# Minibinder design against a Bacilli AAA domain-containing protein

The target was an AAA domain-containing protein from Bacilli, and the sequence used may represent one domain of it. The binding site comprised a largely hydrophobic helix face, flanked by the N-terminal segment and a long loop, with charged residues along its edge.

Target sequence: MKIKEGNYLKTLTVNIEKGGTGKSSTVYNVAEKVSKIASVLLIDQDKSGNLTDRYSKYDYGLMKDENKISNLYKGKNLEPIHIHKNLDLLAGGHELADMEDFIRDKPNNRLILFSWFVKNIEVLQKKYDYIFIDTHNDTSLITQNAWAVSDIILGVSDPSMDGFKALLKLGRDIDTLRKELVEVRTGESYLIADYYFIGNKVKHNTNSSKEFLEIISKEPNYLGYIPDKELINTANLEMIPLVEYSENKELYNKHKNFFNQTWKVYDTILNKLNGSDQ

Starting minibinder, 72 residues: SRRRAILRTLYMILAAAGAASDDDDDSDFGFDYDPDDDPDDLSLDTLQERSGLSEDSLYSVYQYAADRARRR

Co-folded model of the target and the binder:
């Protein structure tokens, strides 16, 4: 039996137990940039549906139950939405709010998504190079299901001390689940993900951003920061990914340092996800 | 050995997927725990037989196990 070297499907989950950090915007823009050169499945595991809402302008027809990740937790089939070339979506939204209670008493209720990955791995590996998962800003059973399938969990924090504390808490919660989610006979954990984190919305000339960067830069799992820029707010409002804005030469040159810094961080994340350190 | 680590991971994967299967599931995943299992003593042929997977499905799950074992 031969193992494909360096080409196997990779899964990234973004998370932080804090609102307003730009977590969903980050996974959206990473996925859109990667979709220019690789096949991507987005999974929106957030009951708020913020990632899914970014795609509301596309004409993919009426959303079926099979198009929603909540259908998995009901024990039913999934059928991703085709959005555009190289990008499919499993939608999130309000139905996920009930799924925590629905799965609470089920056996292996933290491994439901994992079981689906295993049962469908032949199709997933053939269709997609990457799976990117957005989560709610919590550590619920639904969020833990995303952690269990991940190669990397990425924390995304705004430049605040509360954001930094939330990154540290996330690391502890991941370590706790890694110790709990152990297969009895082998003694091995189902949670294999590495934990990394980034700063987001970082401003050059504020004391809070400088203090944040001083503290976070000492952490070995820190991968860099994305600058705060008015262009991000414009892109969010228009529901247009940053990669499309960067294709306009005049706009790219006007914001060259922002795009170069942002792309450098995305490349760093992808290098860790692909295992280039090995 | 690297092969041993992959087989341990494959055992874990099959056990989790088998435990999550409903009786009405269309999946061929029928893997049951045996209290006497020693994952270090199980062969790939044994795991295939107990899982009921086709050669193609087993190959795909084995590759997934190998990828996960690499991250450990």
């Amino acid at each position: 039996m031969k193992i494909k070297e360096g080409n196997y499907l990779k899964t990234l989950t973004v998370n932080i137990e804090k609102g307003g950090t730009g977590k969903s915007s980050t996974v959206y823009n990473v996925a859109e940039k990667v979709s220019k050169i690789a096949s991507v499945l987005l999974i929106d595991q957030d009951k708020s549906g913020n990632l899914t809402d970014r795609y509301s302008k596309y004409d993919y027809g009426l959303m079926k139950d099979e198009n929603k990740i909540s259908n998995l937790y009901k024990g039913k089939n999934l059928e991703p939405i085709h959005i555009h070339k190289n990008l499919d979506l499993l939608a999130g939204g309000h139905e996920l709010a009930d799924m925590e209670d629905f799965i609470r008493d089920k056996p292996n209720n933290r491994l439901i998504l994992f079981s689906w990955f295993v049962k469908n791995i032949e199709v997933l590996q053939k269709k997609y190079d990457y799976i990117f998962i957005d989560t709610h800003n919590d550590t619920s059973l639904i969020t833990q299901n995303a952690w269990a399938v991940s190669d990397i969990i990425l924390g995304v924090s705004d430049p605040s001390m509360d954001g930094f504390k939330a990154l540290l808490k996330l690391g502890r919660d991941i370590d706790t689940l890694r110790k709990e989610l152990v297969e009895v006979r082998t003694g091995e954990s189902y949670l294999i993900a590495d934990y990394y984190f980034i700063g987001n919305k970082v401003k050059h000339n504020t004391n809070s951003s400088k203090e944040f960067l001083e503290i976070i830069s000492k952490e070995p799992n820190y991968l860099g920061y994305i600058p705060d820029k008015e262009l991000i707010n414009t892109a969010n409002l228009e529901m247009i990914p940053l990669v499309e804005y960067s294709e306009n030469k005049e706009l790219y040159n006007k914001h060259k340092n922002f795009f170069n810094q942002t792309w450098k961080v995305y490349d760093t994340i992808l290098n860790k996800l692909n295992g280039s350190d090995q | 050995s690297r092969r041993r680590a992959i087989l341990r991971t494959l055992y874990m994967i099959l056990a989790a997927a088998g435990a999550a299967s409903d009786d009405d599931d269309d999946s061929d995943f029928g893997f049951d725990y045996d209290p006497d299992d020693d994952p270090d003593d199980l062969s790939l042929d044994t795991l295939q037989e107990r899982s009921g997977l086709s050669e193609d499905s087993l190959y795909s799950v084995y590759q997934y196990a190998a990828d996960r074992a690499r991250r450990r």

In the starting design, binder helices 1 and 3 converged on target Phe114 and Val118. Helix 1 and a binder loop also met the target loop running from Glu183 to Ile192, while helix 3 reached target Tyr8, Lys10 and Asp151.

All structures and binding effects described here were computed, not measured. Each round made one or more replacements in the best design so far, called the template, and was judged against it.

## Helix 3 and the edge of the site

Round 1 tested A66F. Carrying this replacement, the design was predicted to bind more weakly than the template. Binder Ala66 had rested against target Ile3, whereas phenylalanine found no lasting partner. The ring may have been too bulky for a spot that suited a methyl group. The starting design remained the template.

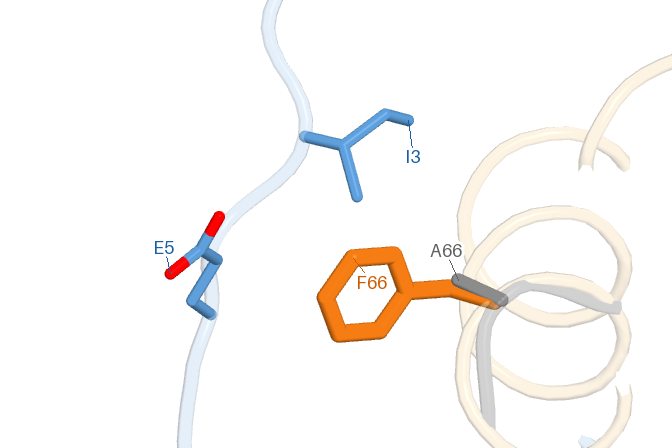
A66F near target Ile3 and Glu5, with the old side chain in gray, the new one in orange and target residues in blue. Dashes in these pictures mark polar contacts in a single prediction; the discussion ignores those that don't recur across predictions.

With R3E/S60A/D67R in round 2, predicted binding held about steady. Binder position 3 had no stable contact before or after, and Ala60 kept the contact with target Glu122 while adding Ile121. At binder position 67, arginine gave up the aspartate's salt bridge to target Lys10, paired with Asp151 and Asp277 instead, and hydrogen-bonded to the Leu9 backbone. Gains and losses may have balanced, but the individual effects could not be separated. The template was kept.

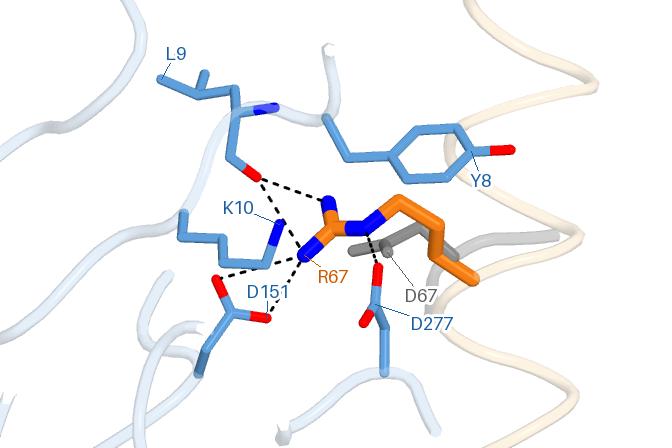
D67R among target Tyr8, Leu9, Lys10, Asp151 and Asp277.

Where D34Q/Y59W/R71L was made in round 3, modelled affinity was roughly preserved. Binder residue 34 still only grazed target Arg185, and Trp59 lost the tyrosine's hydrogen bond to the target Lys2 backbone. Binder Leu71 kept none of the arginine's contacts, which included salt bridges to target Asp151 and Asp194. However, binder Arg70 now engaged target Ile192 and Asp194, suggesting that a neighboring positive charge could cover part of the loss. None of these replacements was carried forward from this round.

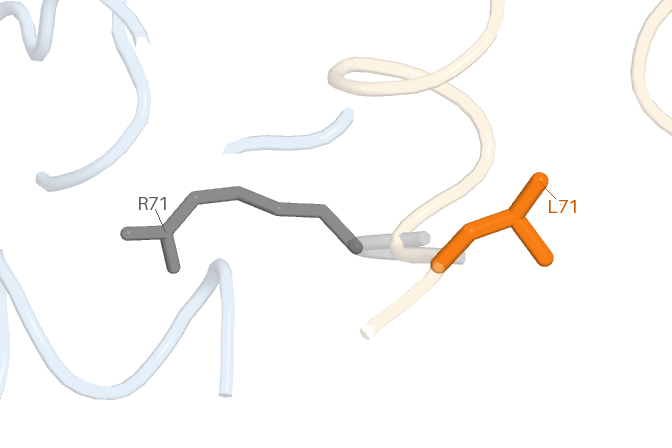
R71L with the old binder laid onto the new pose and no target residue close enough to draw.

## The central helix face and its charged border

In round 4, I13A pushed predicted binding upward. Alanine, in binder helix 1, touched the same target residues as isoleucine had, Phe114 and Val118, and the backbone of binder Ala16 gained a hydrogen bond to target Ser115. The smaller side chain may have let the helices settle together more comfortably, and alanine also favors helical structure more than a beta-branched residue does. The I13A design became the template.

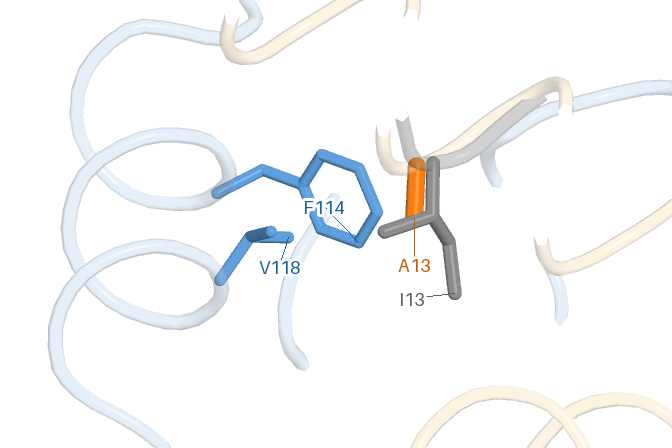
I13A beside target Phe114 and Val118.

Carrying D67R alone, the round 5 design was expected to be a weaker binder than the template. Binder Asp67 had formed a salt bridge with target Lys10 while lying near the like charges of Asp151 and Asp277. Arginine paired with target Asp151 and bonded to the Leu9 backbone, but brought a positive charge close to Lys10. Binder Tyr64 also lost its hold on target Tyr8.

Those costs plausibly outweighed the new salt bridge. In round 2, the different template or the accompanying replacements may have masked them. Asp67 stayed.

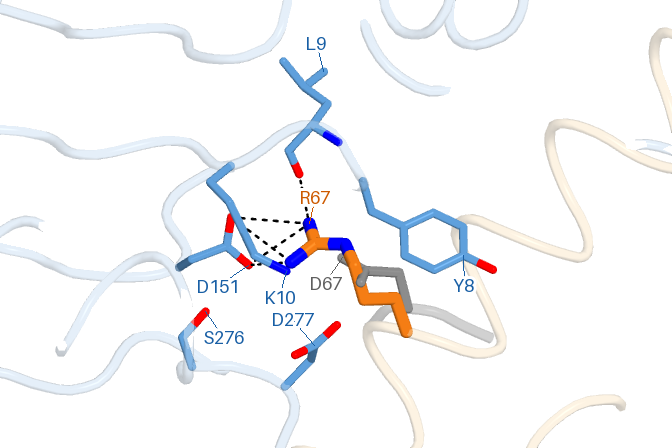
D67R with target Tyr8, Leu9, Lys10, Asp151, Ser276 and Asp277.

## The long target loop and the adjoining core

With M12A/P39F/Y64K in round 6, predicted binding weakened sharply. The binder could not be placed on the target with confidence, so only the old contacts were informative. Binder Met12 had nestled among target Glu183, Thr186, Glu188, Ser189 and Tyr190, and binder Pro39 had lain against Arg185 and Thr186 of the same loop. Binder Tyr64 had covered target Tyr8, Phe114, Phe117, Val118 and Ile121.

Shortening the methionine, enlarging the proline or putting a charge on that hydrophobic patch could each have done harm, and the round did not distinguish among them. The template was unchanged.

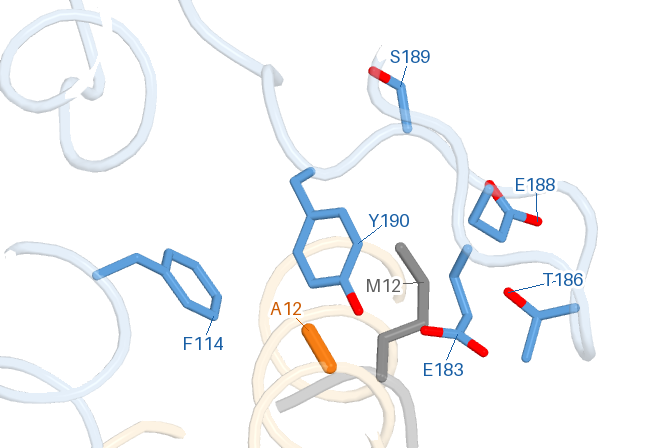
M12A with target Phe114, Glu183, Thr186, Glu188, Ser189 and Tyr190.

Where P39K was made in round 7, computed affinity fell steeply. Lysine lost the proline's packing against target Arg185 and Thr186. Further along the binder, Pro35 lost its backbone hydrogen bond to target Arg185, and Phe29 came away from target Val118 and Lys119. These wider losses suggested that the rigid proline held the binder loop in shape, a role that phenylalanine in round 6 would also have been unlikely to fill. Pro39 was retained.

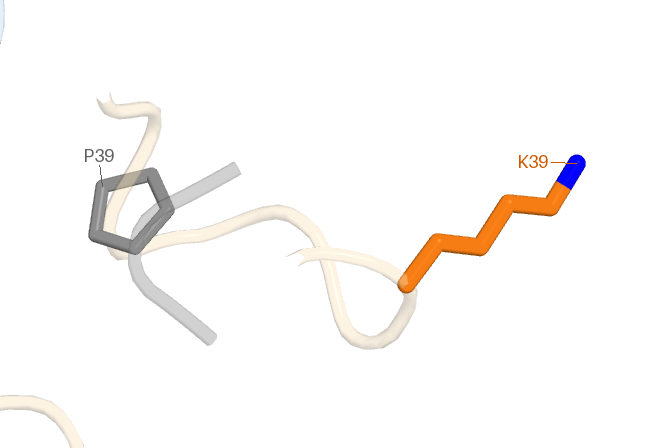
P39K with the old binder superimposed on the new pose and no target residue within drawing distance.

## Along the target helix and across to the loop

In round 8, S60A left predicted binding basically where it was. Serine and alanine at this helix 3 position both lay against target Glu122, so the hydroxyl appeared to contribute little. The template kept Ser60.

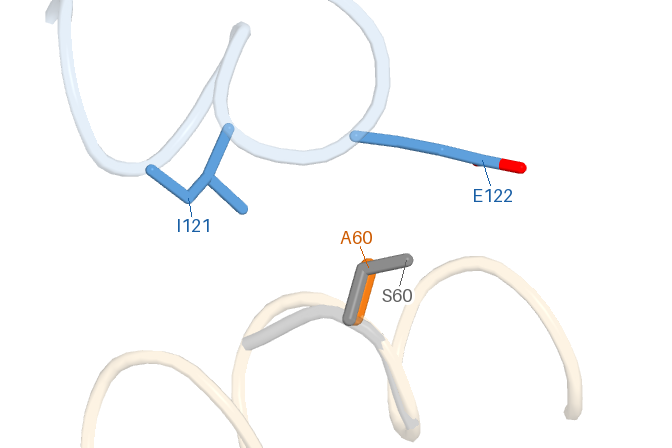
S60A next to target Ile121 and Glu122.

Carrying A20M, the round 9 design was predicted to bind much like the template. Ala20, in binder helix 1, had only brushed target Ser115 and Lys119, whereas methionine reached far enough to pack against Ile112 and Ser115. The added contact may have been offset by the cost of ordering a flexible side chain. The replacement was not adopted.

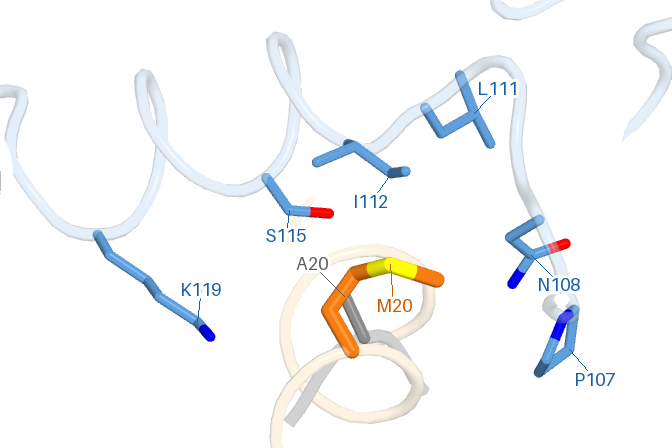
A20M near target Pro107, Asn108, Leu111, Ile112, Ser115 and Lys119.

With D34Q in round 10, modelled binding stayed about level. Both aspartate and glutamine at this binder loop position made only glancing contact with target Arg185, which probably explained why removing the negative charge mattered so little. The template stayed as it was.

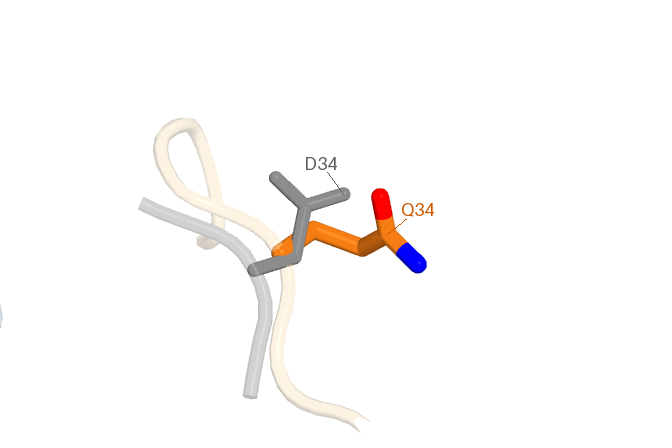
D34Q, with no target residue near enough to be shown.

Where A16I/Y33A/D34Q was made in round 11, predicted affinity climbed. Binder Ile16 kept the alanine's packing against target Phe114 and Tyr190 and extended it to Asn108, Leu111 and Ser115, although the backbone hydrogen bond to Ser115 disappeared. Binder Ala33 gave up the tyrosine's hydrogen bond to target Glu183 and most of its contact with Arg185. That arginine now hydrogen-bonded to binder Tyr11 and the Gln34 backbone, instead of the Pro35 backbone.

Fuller hydrophobic packing between the target's helix and loop was a plausible cause. However, neither A16I nor Y33A was tested alone, and D34Q might have acted differently in their company, so the credit belonged to the set. All three joined I13A in the new template.

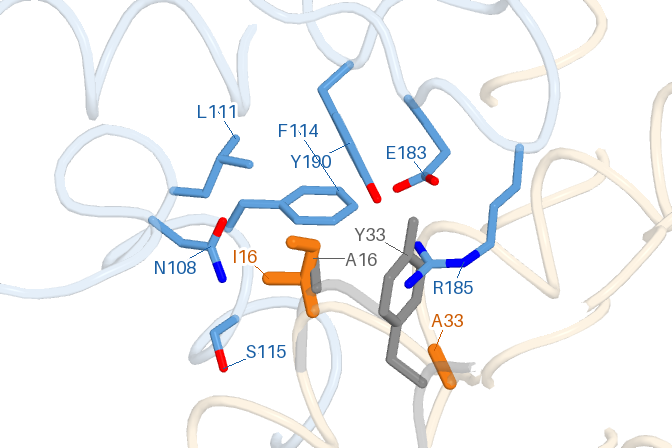
A16I and Y33A with target Asn108, Leu111, Phe114, Ser115, Glu183, Arg185 and Tyr190.

## The aromatic patch and its surroundings

In round 12, Y64F moved computed binding essentially nowhere. Binder Phe64 kept the contacts with target Tyr8, Phe114, Val118 and Ile121, lost the one with Phe117, and used its backbone to hydrogen-bond to Tyr8. The aromatic ring therefore seemed to matter more than the hydroxyl on this nonpolar surface. Tyr64 remained in the template.

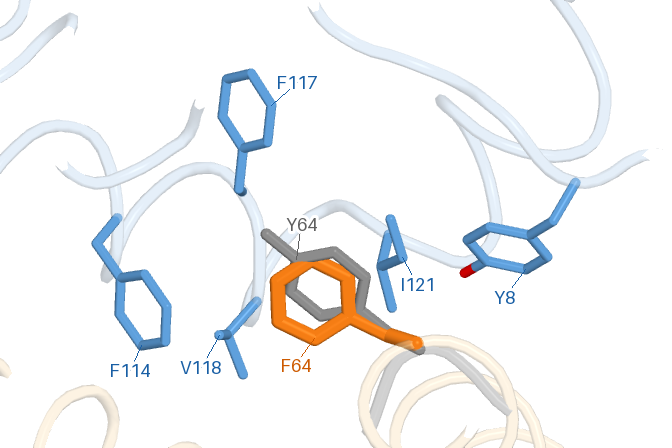
Y64F against target Tyr8, Phe114, Phe117, Val118 and Ile121.

Carrying D56S/Y64F/D67R, the round 13 design was predicted to bind less well than the template. Binder Ser56 hydrogen-bonded to target Glu122, where aspartate had made no stable contact, and binder Ser57 did likewise. Binder Arg67 touched target Tyr8 and Asp277 but formed no salt bridge to replace the one with Lys10, and binder Phe64 no longer reached Tyr8. The resemblance to round 5 made D67R the likeliest cause, although D56S was never isolated. The set was dropped.

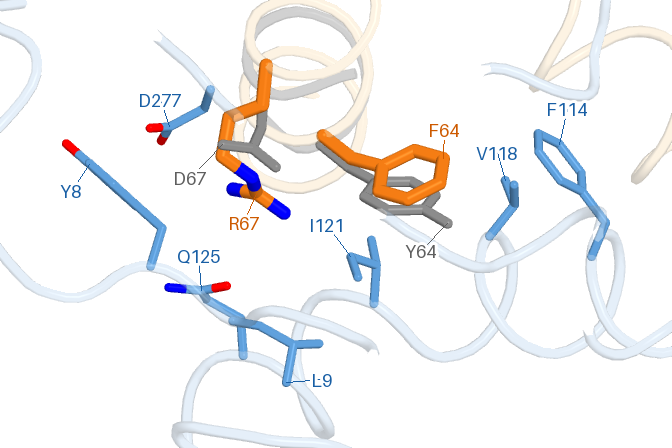
D67R and Y64F with target Tyr8, Leu9, Phe114, Val118, Ile121, Gln125 and Asp277.

With M12V/A20Q/Y64F in round 14, modelled binding weakened greatly. Binder Val12 still touched target Glu183 and Tyr190, but lost Thr186, Glu188, Ser189 and the backbone hydrogen bond to Tyr190. Binder Gln20 packed against target Ser115 and made hydrogen bonds with Lys119 and the Asn108 backbone, while binder Ile16 lost contact with Asn108. Binder Phe64 sat as it had in round 12.

A short, branched valine probably could not span the target loop as methionine did, which would also fit round 6. Still, Met12 was never replaced alone, and A20Q may have contributed. The template was kept.

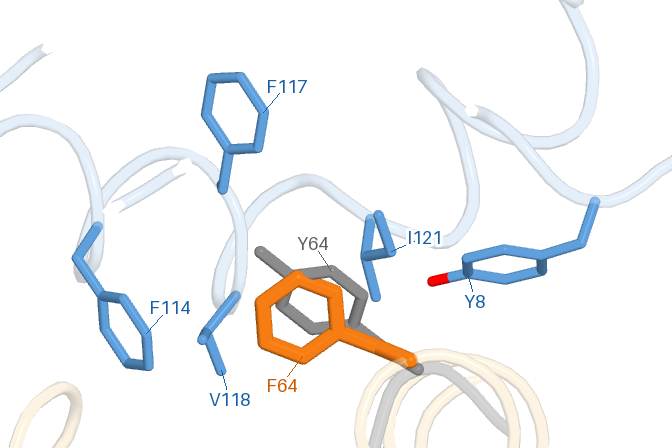
Y64F in round 14, with target Tyr8, Phe114, Phe117, Val118 and Ile121.

In round 15, R70A left expected binding basically unmoved. Binder Arg70 had only skimmed target Ile3, and alanine made no persistent contact. With binder Arg71 present to pair with target Asp151 and Asp194, Arg70 appeared dispensable. The replacement was not carried forward.

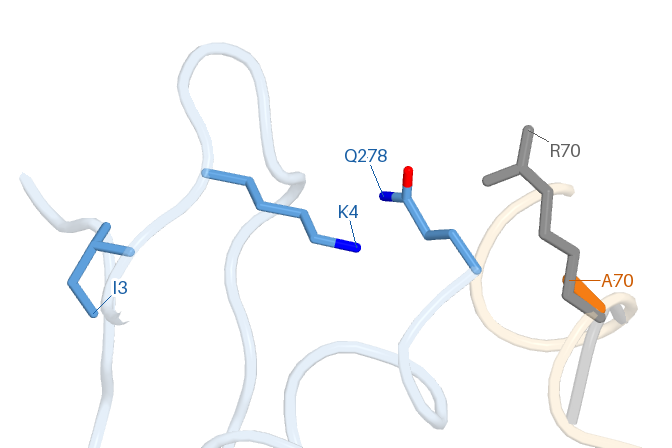
R70A near target Ile3, Lys4 and Gln278.

## The whole interface

The best design was the round 11 template, which carried I13A/A16I/Y33A/D34Q. It was predicted to bind far better than the starting design, and its interface was modelled with confidence.

Final sequence: SRRRAILRTLYMALAIAGAASDDDDDSDFGFDAQPDDDPDDLSLDTLQERSGLSEDSLYSVYQYAADRARRR

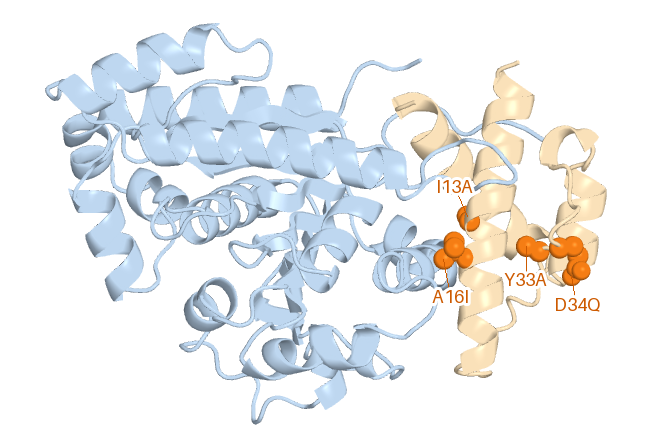
The final complex, with the target in pale blue, the binder in pale orange and the side chains that differ from the start as orange spheres.

On the hydrophobic face around target Phe114 and Val118, the predictions favored side chains sized to their position: a small alanine at binder position 13 and an aromatic ring, tyrosine or phenylalanine, at 64. The larger isoleucine at 16 was favored in combination with Ala33 and Gln34. Against the long target loop, they favored proline at binder position 39 and, on less direct evidence, a long, flexible methionine at 12. At the charged edge, they favored aspartate at binder position 67 facing target Lys10, with an arginine at 71, or possibly 70, within reach of target Asp194.

The replacements to avoid were lysine at binder position 39, a bulky ring at 66 and arginine at 67. Shortening residue 12 and charging residue 64 were also suspect, though tested only in combinations. Methionine at 20 and alanine at 60 or 70 were tolerated, but offered no predicted gain.